# A minibinder at the C terminus of a bacterial glyoxalase

A leucine stands one residue from the end of the target, a glyoxalase from a Bacteroidota bacterium, with an aspartate on one side and the terminal valine on the other. The binder was a 63-residue miniprotein.

Target sequence: MNRTEDLLKLRPKLRRIKNELNSTLVEKFQNSTLRPILKFQHDLLMLVFHTCLIKNKILFENLSESEKESTLTQLFQKELAFRNQSLGIIIGLFTLEEYSHFAQEPGAYTKRITAMLKQRILSTYDLV

Starting binder: VKPKVEDYDTLEEYLRAFAQSNGMPPSPPLEEAVRTAAEEAGDDAVEAVHILKKLMKAIRAAQ

Co-folded model of the target and the binder:
């Protein structure tokens, strides 16, 4: 078993490669690492979110768009189990090299991952 | 009526319907935004909606 090879093989193919010449390190990490992992983990992340909604007795589907945004912000700030589970699902699929990169700016990357998770949840509810 | 992604043959058709249902009239900037979102997101409709919403916000701010 080779952890790095197996993790990279699991990731979905994304068609586009954009902004490689002028992309920041954060943007390159977002496009090459975070987006494939978020897509791969999508169904699990939605189940974790649904569990959080049940625990908090939130009828998320019935909220307005602005109420959904504020509710997500509050859940990521205040529901520690939900926050840590969601981040761990993403970080746990990093290769060791990707983790070393993340660890150079963990606060900035954590904020980016959290923003991407919120945006993915919102967009999922836009589809239905 | 909110468009549903499964009701459309292509992601671009869905994204166009989504934008119009969100109050964006047809326009050249919107058509470019729809193509950009579909191309960048590939087969990830969730990501495509995210990109399109970002581009629609930019179009509204430029008016």
């Amino acid at each position: 078993m080779n952890r790095t090879e197996d993790l990279l093989k699991l990731r979905p193919k994304l068609r586009r490669i954009k902004n490689e010449l002028n992309s920041t390190l954060v943007e390159k990490f977002q496009n090459s690492t975070l987006r494939p992992i978020l897509k791969f983990q999508h169904d699990l992340l939605m189940l974790v979110f649904h569990t959080c909604l049940i625990k908090n007795k939130i009828l998320f589907e019935n909220l307005s768009e602005s109420e959904k945004e504020s509710t997500l912000t509050q859940l990521f700030q205040k529901e520690l189990a939900f926050r840590n589970q969601s981040l761990g699902i993403i970080i746990g699929l990093f290769t060791l090299e990707e983790y070393s990169h993340f660890a150079q700016e963990p606060g900035a990357y954590t904020k980016r991952i959290t923003a991407m998770l919120k945006q993915r949840i919102l967009s999922t509810y836009d589809l239905v | 009526v909110k468009p549903k992604v499964e009701d459309y043959d292509t992601l671009e058709e869905y994204l166009r319907a989504f934008a119009q249902s969100n109050g964006m009239p047809p326009s050249p900037p919107l058509e470019e935004a729809v193509r950009t979102a579909a191309e960048e997101a590939g087969d990830d409709a969730v990501e495509a909606v995210h990109i399109l919403k970002k581009l629609m916000k930019a179009i509204r701010a430029a008016q």

Every structure and effect described here comes from computer prediction, and none was measured. Each design made one substitution in the current lead, the best sequence up to that point, and was compared with it.

## The binder's helices and a connecting loop

The first design placed I51Y in the binder's third helix. The starting sequence could not be positioned reliably on the target, so I51 had no known partner. Predicted binding was about the same, and the larger, aromatic side chain left the placement just as uncertain.

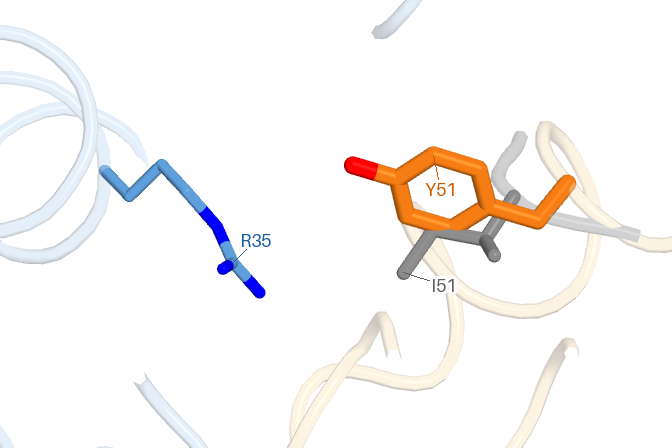
I51Y near target R35, with the old side chain in gray, the new one in orange and target residues in blue. Each close-up shows one of several predicted models, with close polar atoms joined by dashes; the text follows the consensus of the predictions, so the two can differ.

D44F changed an aspartate, also without assignable contacts, in the loop before that helix. The design was expected to be a weaker binder. It traded a negative charge for a hydrophobic ring, but with neither sequence convincingly docked, the cause stayed open.

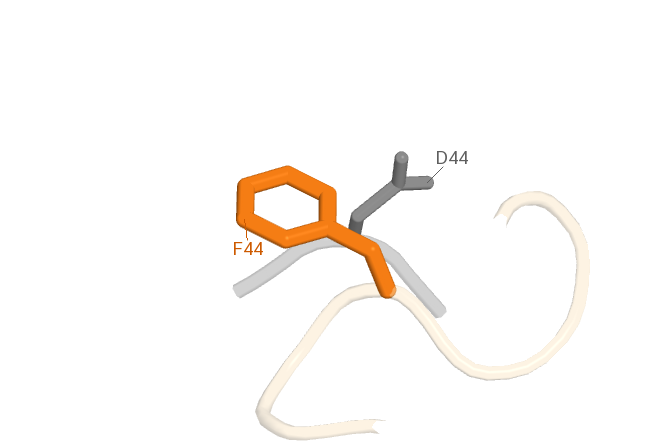
D44F, with the old binder laid onto the new pose and no target residue close enough to draw.

K53R exchanged a third-helix lysine, whose partners were undefined, for the other long basic residue. The calculation was essentially indifferent. The charge was preserved, and the binding mode remained unresolved.

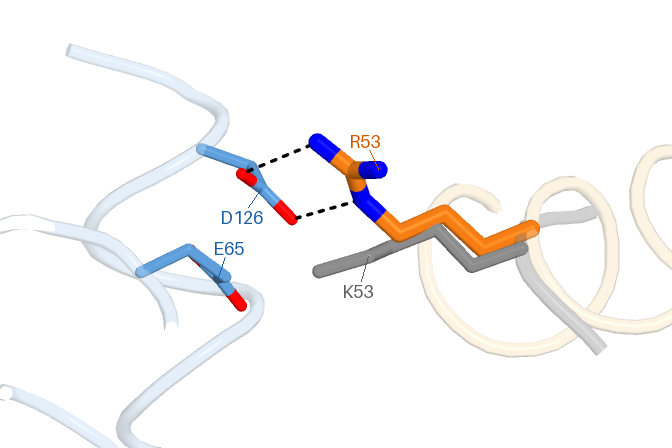
K53R with target E65 and D126.

A38T altered an alanine in the second helix, again with no established contact. Predicted affinity hardly moved, and the added hydroxyl and branch did nothing to settle the complex.

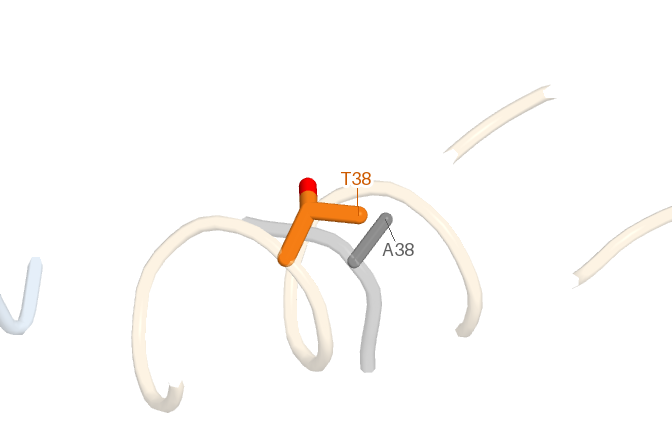
A38T, with no target residue close enough to draw.

V46W enlarged a valine near the start of the third helix, whose neighbors on the target were unknown. This design was predicted to bind more weakly. The indole may have been too bulky, although there was no trustworthy geometry to show it. The starting sequence remained the current lead.

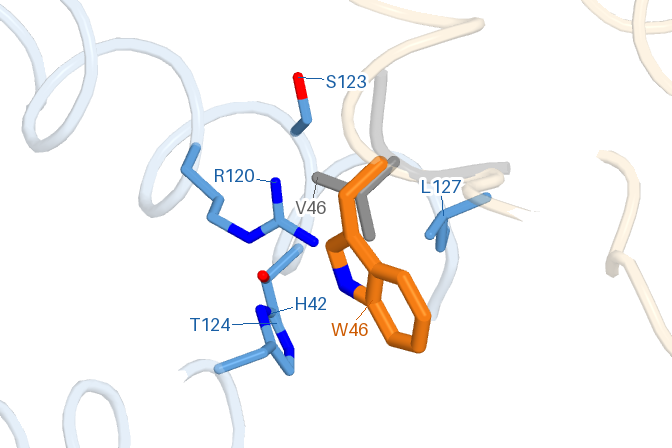
V46W with target H42, R120, S123, T124 and L127.

## Around the target's L127

Y14F removed the hydroxyl from a first-helix tyrosine that had no assignable partner. The design was strongly favored by the calculation and became the current lead. The binder now took up a well-defined position, with F14 resting against target L127. A purely hydrocarbon ring probably suited the leucine better, since a buried hydroxyl gives up water and needs a hydrogen-bonding partner in return.

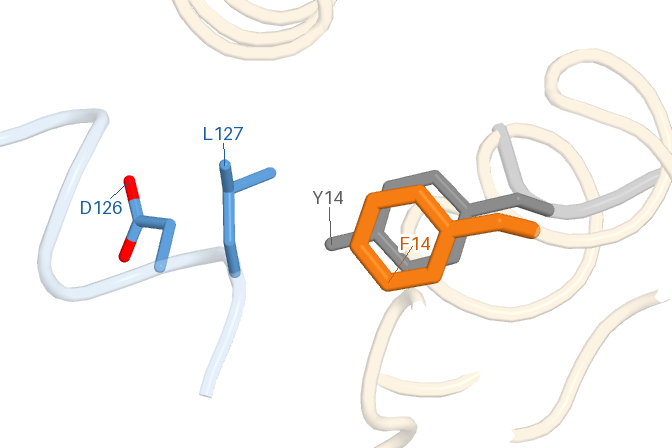
Y14F with target D126 and L127.

V5L lengthened a residue in the binder's N-terminal loop, where the valine lay against target L127 and shared a backbone-to-backbone hydrogen bond with it. The result was expected to be a stronger binder, and L5 was carried forward alongside F14. Leucine kept both interactions, and its extra carbon may have fitted more snugly against L127. The gain came even though binder K2 lost its packing on target D126 and V128, and binder E47 its packing on target R35.

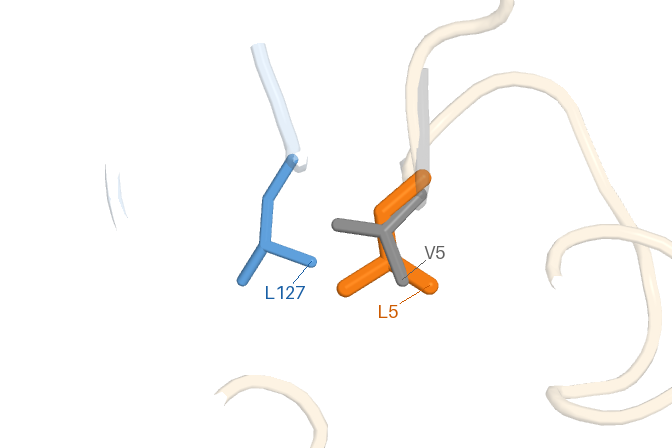
V5L with target L127.

## The face of the third helix

K53Y replaced a lysine that, in the current lead, formed a salt bridge with target D126. The design was predicted to bind far more weakly, and it could no longer be placed with confidence. Tyrosine cannot balance a carboxylate's charge, so the ion pair was probably an important anchor. The earlier, neutral K53R had kept the charge, though in a binder that was not yet reliably docked.

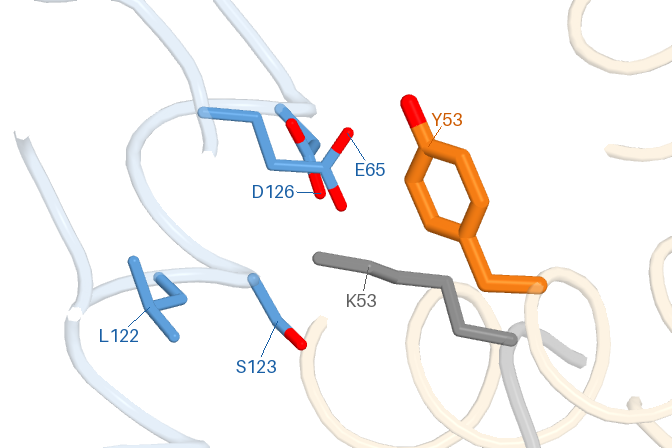
K53Y with target E65, L122, S123 and D126.

V49H put an imidazole where valine nestled against target S123, D126 and L127. The calculation disfavored it heavily. Histidine still touched all three and added hydrogen bonds to S123 and D126, while binder K2 gained one to the D126 backbone. However, binder L5 lost both its hydrogen bond and its packing with L127, and binder K4 came away from target V128. The larger ring apparently dislodged the N-terminal loop, a cost that the new hydrogen bonds did not repay.

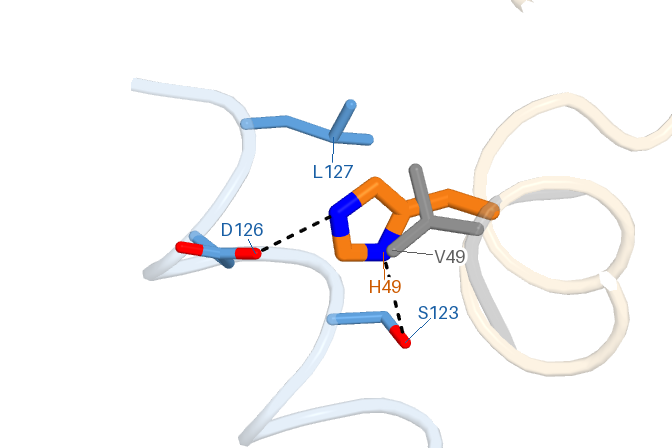
V49H with target S123, D126 and L127.

E47N shortened and neutralized a glutamate that was salt-bridged to target R35. Weaker binding was predicted. Asparagine still reached the arginine, but through a hydrogen bond alone, which suggested that the negative charge itself was useful.

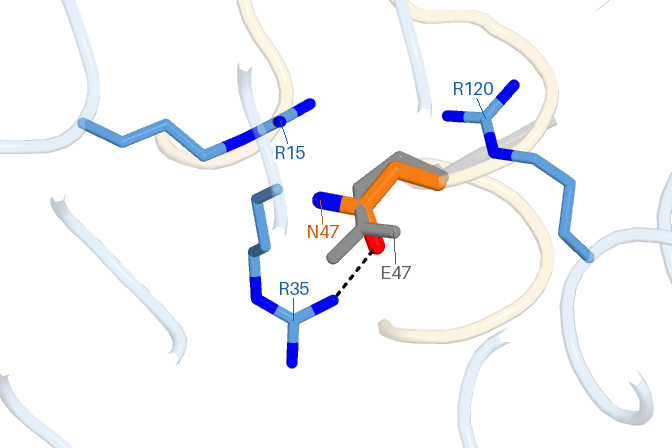
E47N with target R15, R35 and R120.

## The N-terminal loop and the first two helices

K2H changed a loop lysine that hydrogen-bonded to the backbone of target Y125 and V128. The design was expected to be a weaker binder. Histidine kept only the bond to V128, and binder V46 lost contact with target H42. Lysine's long reach and several donor hydrogens probably let it serve two backbone sites more easily than a rigid ring could.

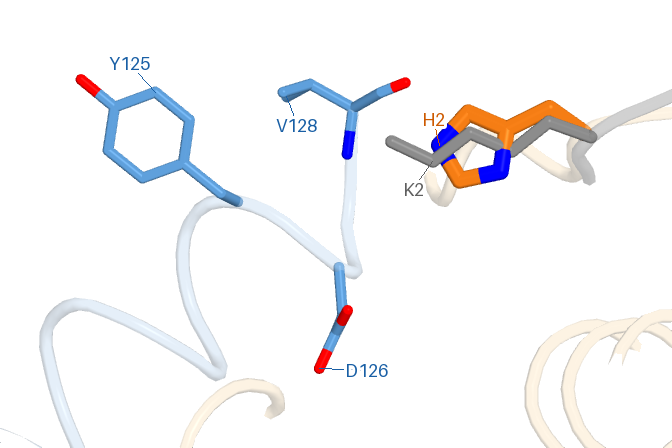
K2H with target Y125, D126 and V128.

E40H replaced a second-helix glutamate that only grazed target R16 and R35. It was disfavored by the calculation. Histidine settled against target I17, while binder V46 again parted from target H42. The new peripheral contact may have come at the expense of the third helix's seating.

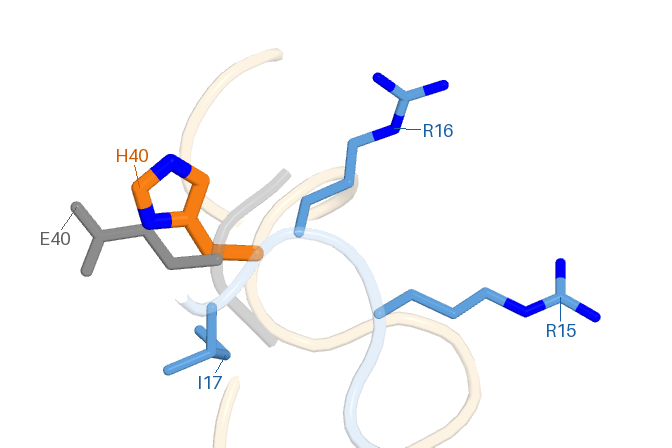
E40H with target R15, R16 and I17.

F18H introduced a smaller, more polar ring in the first helix, where phenylalanine leaned on target D126. This design was predicted to bind more weakly. Histidine kept that contact, and packing returned between binder K2 and target V128 and between binder E47 and target R35. The contacts therefore did not explain the decline, though histidine may have supported the binder's own hydrophobic core less well.

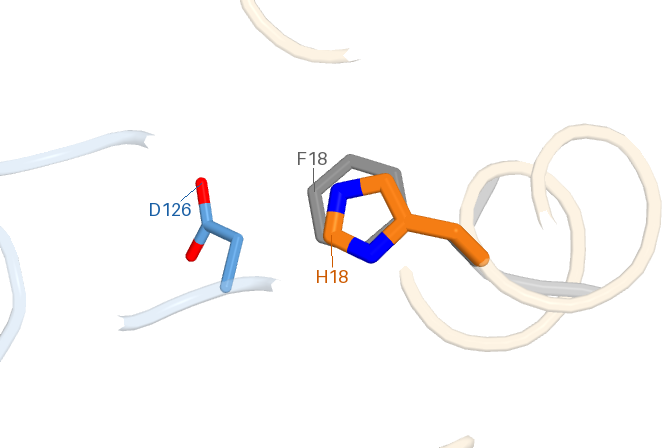
F18H with target D126.

K4I exchanged a loop lysine that lay along target V128 for a branched hydrophobe. A much weaker binder was expected. Isoleucine lost V128 and merely brushed target L127. Lysine's flexible methylene chain probably covered the valine better, and its charge may also have suited the nearby end of the target chain.

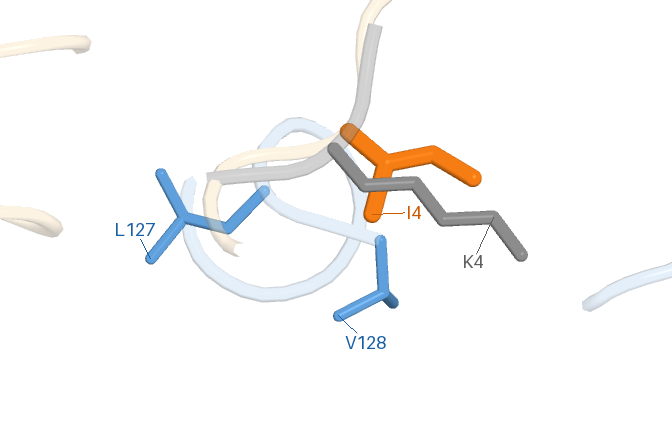
K4I with target L127 and V128.

K2S shortened the lysine that bonded to the backbone of target Y125 and V128. The calculation disfavored the substitution. Serine made no persistent contact with the target, which, together with K2H, suggested that this position needed a long donor.

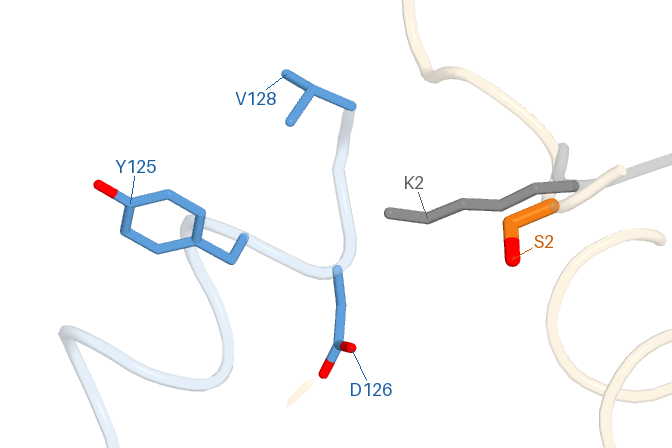
K2S with target Y125, D126 and V128.

E40W put a large aromatic group in place of the glutamate that skimmed target R16 and R35. Predicted binding was practically unchanged, and the substitution was not kept. Tryptophan rested on target I17 as histidine had, but without the loss of the H42 contact. The negative charge thus seemed dispensable, and reaching I17 brought no net benefit with either ring.

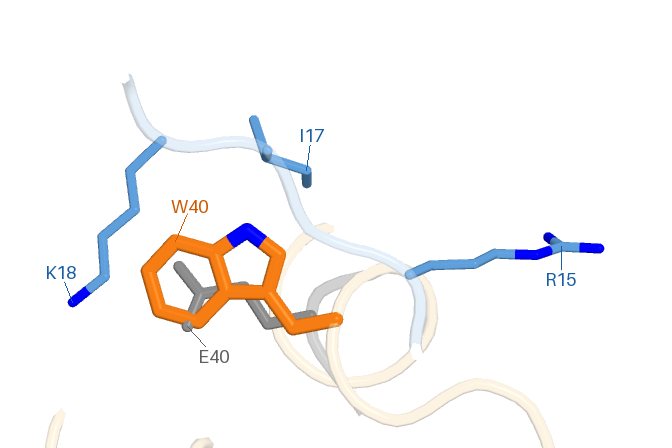
E40W with target R15, I17 and K18.

## The start of the third helix

V46P replaced a valine that was surrounded by target H42, R120, S123 and T124. The design was predicted to bind more tightly and became the current lead. Proline gave up R120, kept the other three, reached target L127 and gained a backbone hydrogen bond to S123, while binder V49 lost its contact with L127. Proline is well tolerated in a helix's first turn, where its missing amide hydrogen costs little. Its compact, rigid ring may have seated the helix more closely, consistent with the earlier setback from bulky tryptophan.

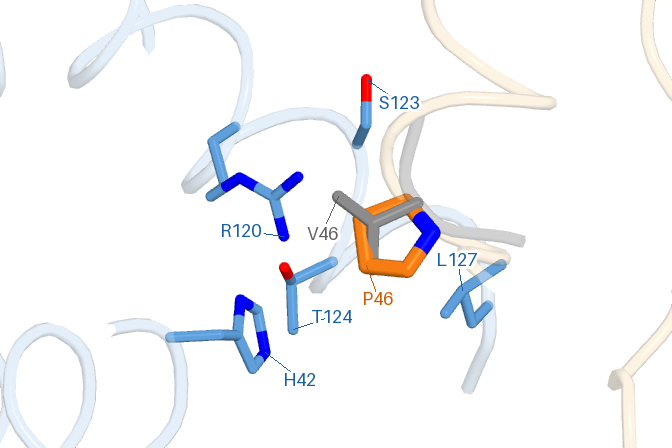
V46P with target H42, R120, S123, T124 and L127.

## What the target asks of a binder

The best design carried V5L+Y14F+V46P. It had a confidently modelled interface and was expected to be a far stronger binder than the starting sequence.

Final binder: VKPKLEDYDTLEEFLRAFAQSNGMPPSPPLEEAVRTAAEEAGDDAPEAVHILKKLMKAIRAAQ

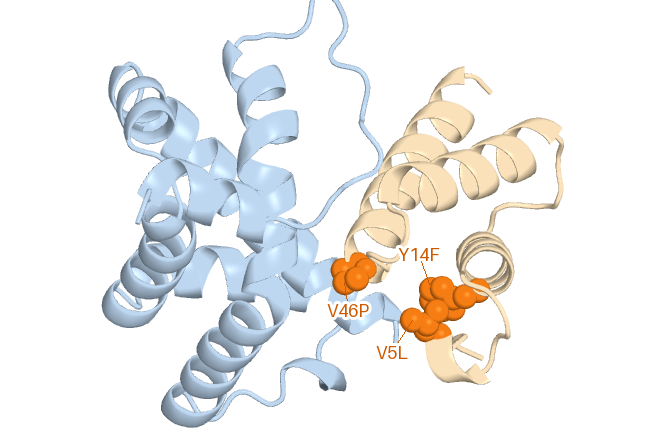
The final complex, with the target in pale blue, the binder in pale orange and the side chains that differ from the start as orange spheres.

Above all, the predictions favored a nonpolar enclosure for target L127. Binder L5, F14, A45 and P46 supplied it, and L5 also paired with the leucine's backbone. Beside them, the preferred residues were a compact valine at binder position 49 and a phenylalanine at 18, both against target D126.

Around this center, the calculation favored long or charged side chains. Binder K2 bonded to the backbone of target Y125 and V128, and binder K4 covered V128. Binder K53 formed salt bridges with target E65 and D126, and binder E47 with target R35. Binder D43 and D44 paired with target K39 and R120, respectively, although neither was varied in a reliably docked design.

The predictions argued against a hydroxyl on the ring at binder position 14, histidine at 18 or 49, and probably bulk at 46. They also disfavored shortening the lysines at 2 and 4 or neutralizing 47 and 53. Extra hydrogen bonds or peripheral packing earned nothing when they loosened the existing hold on the target.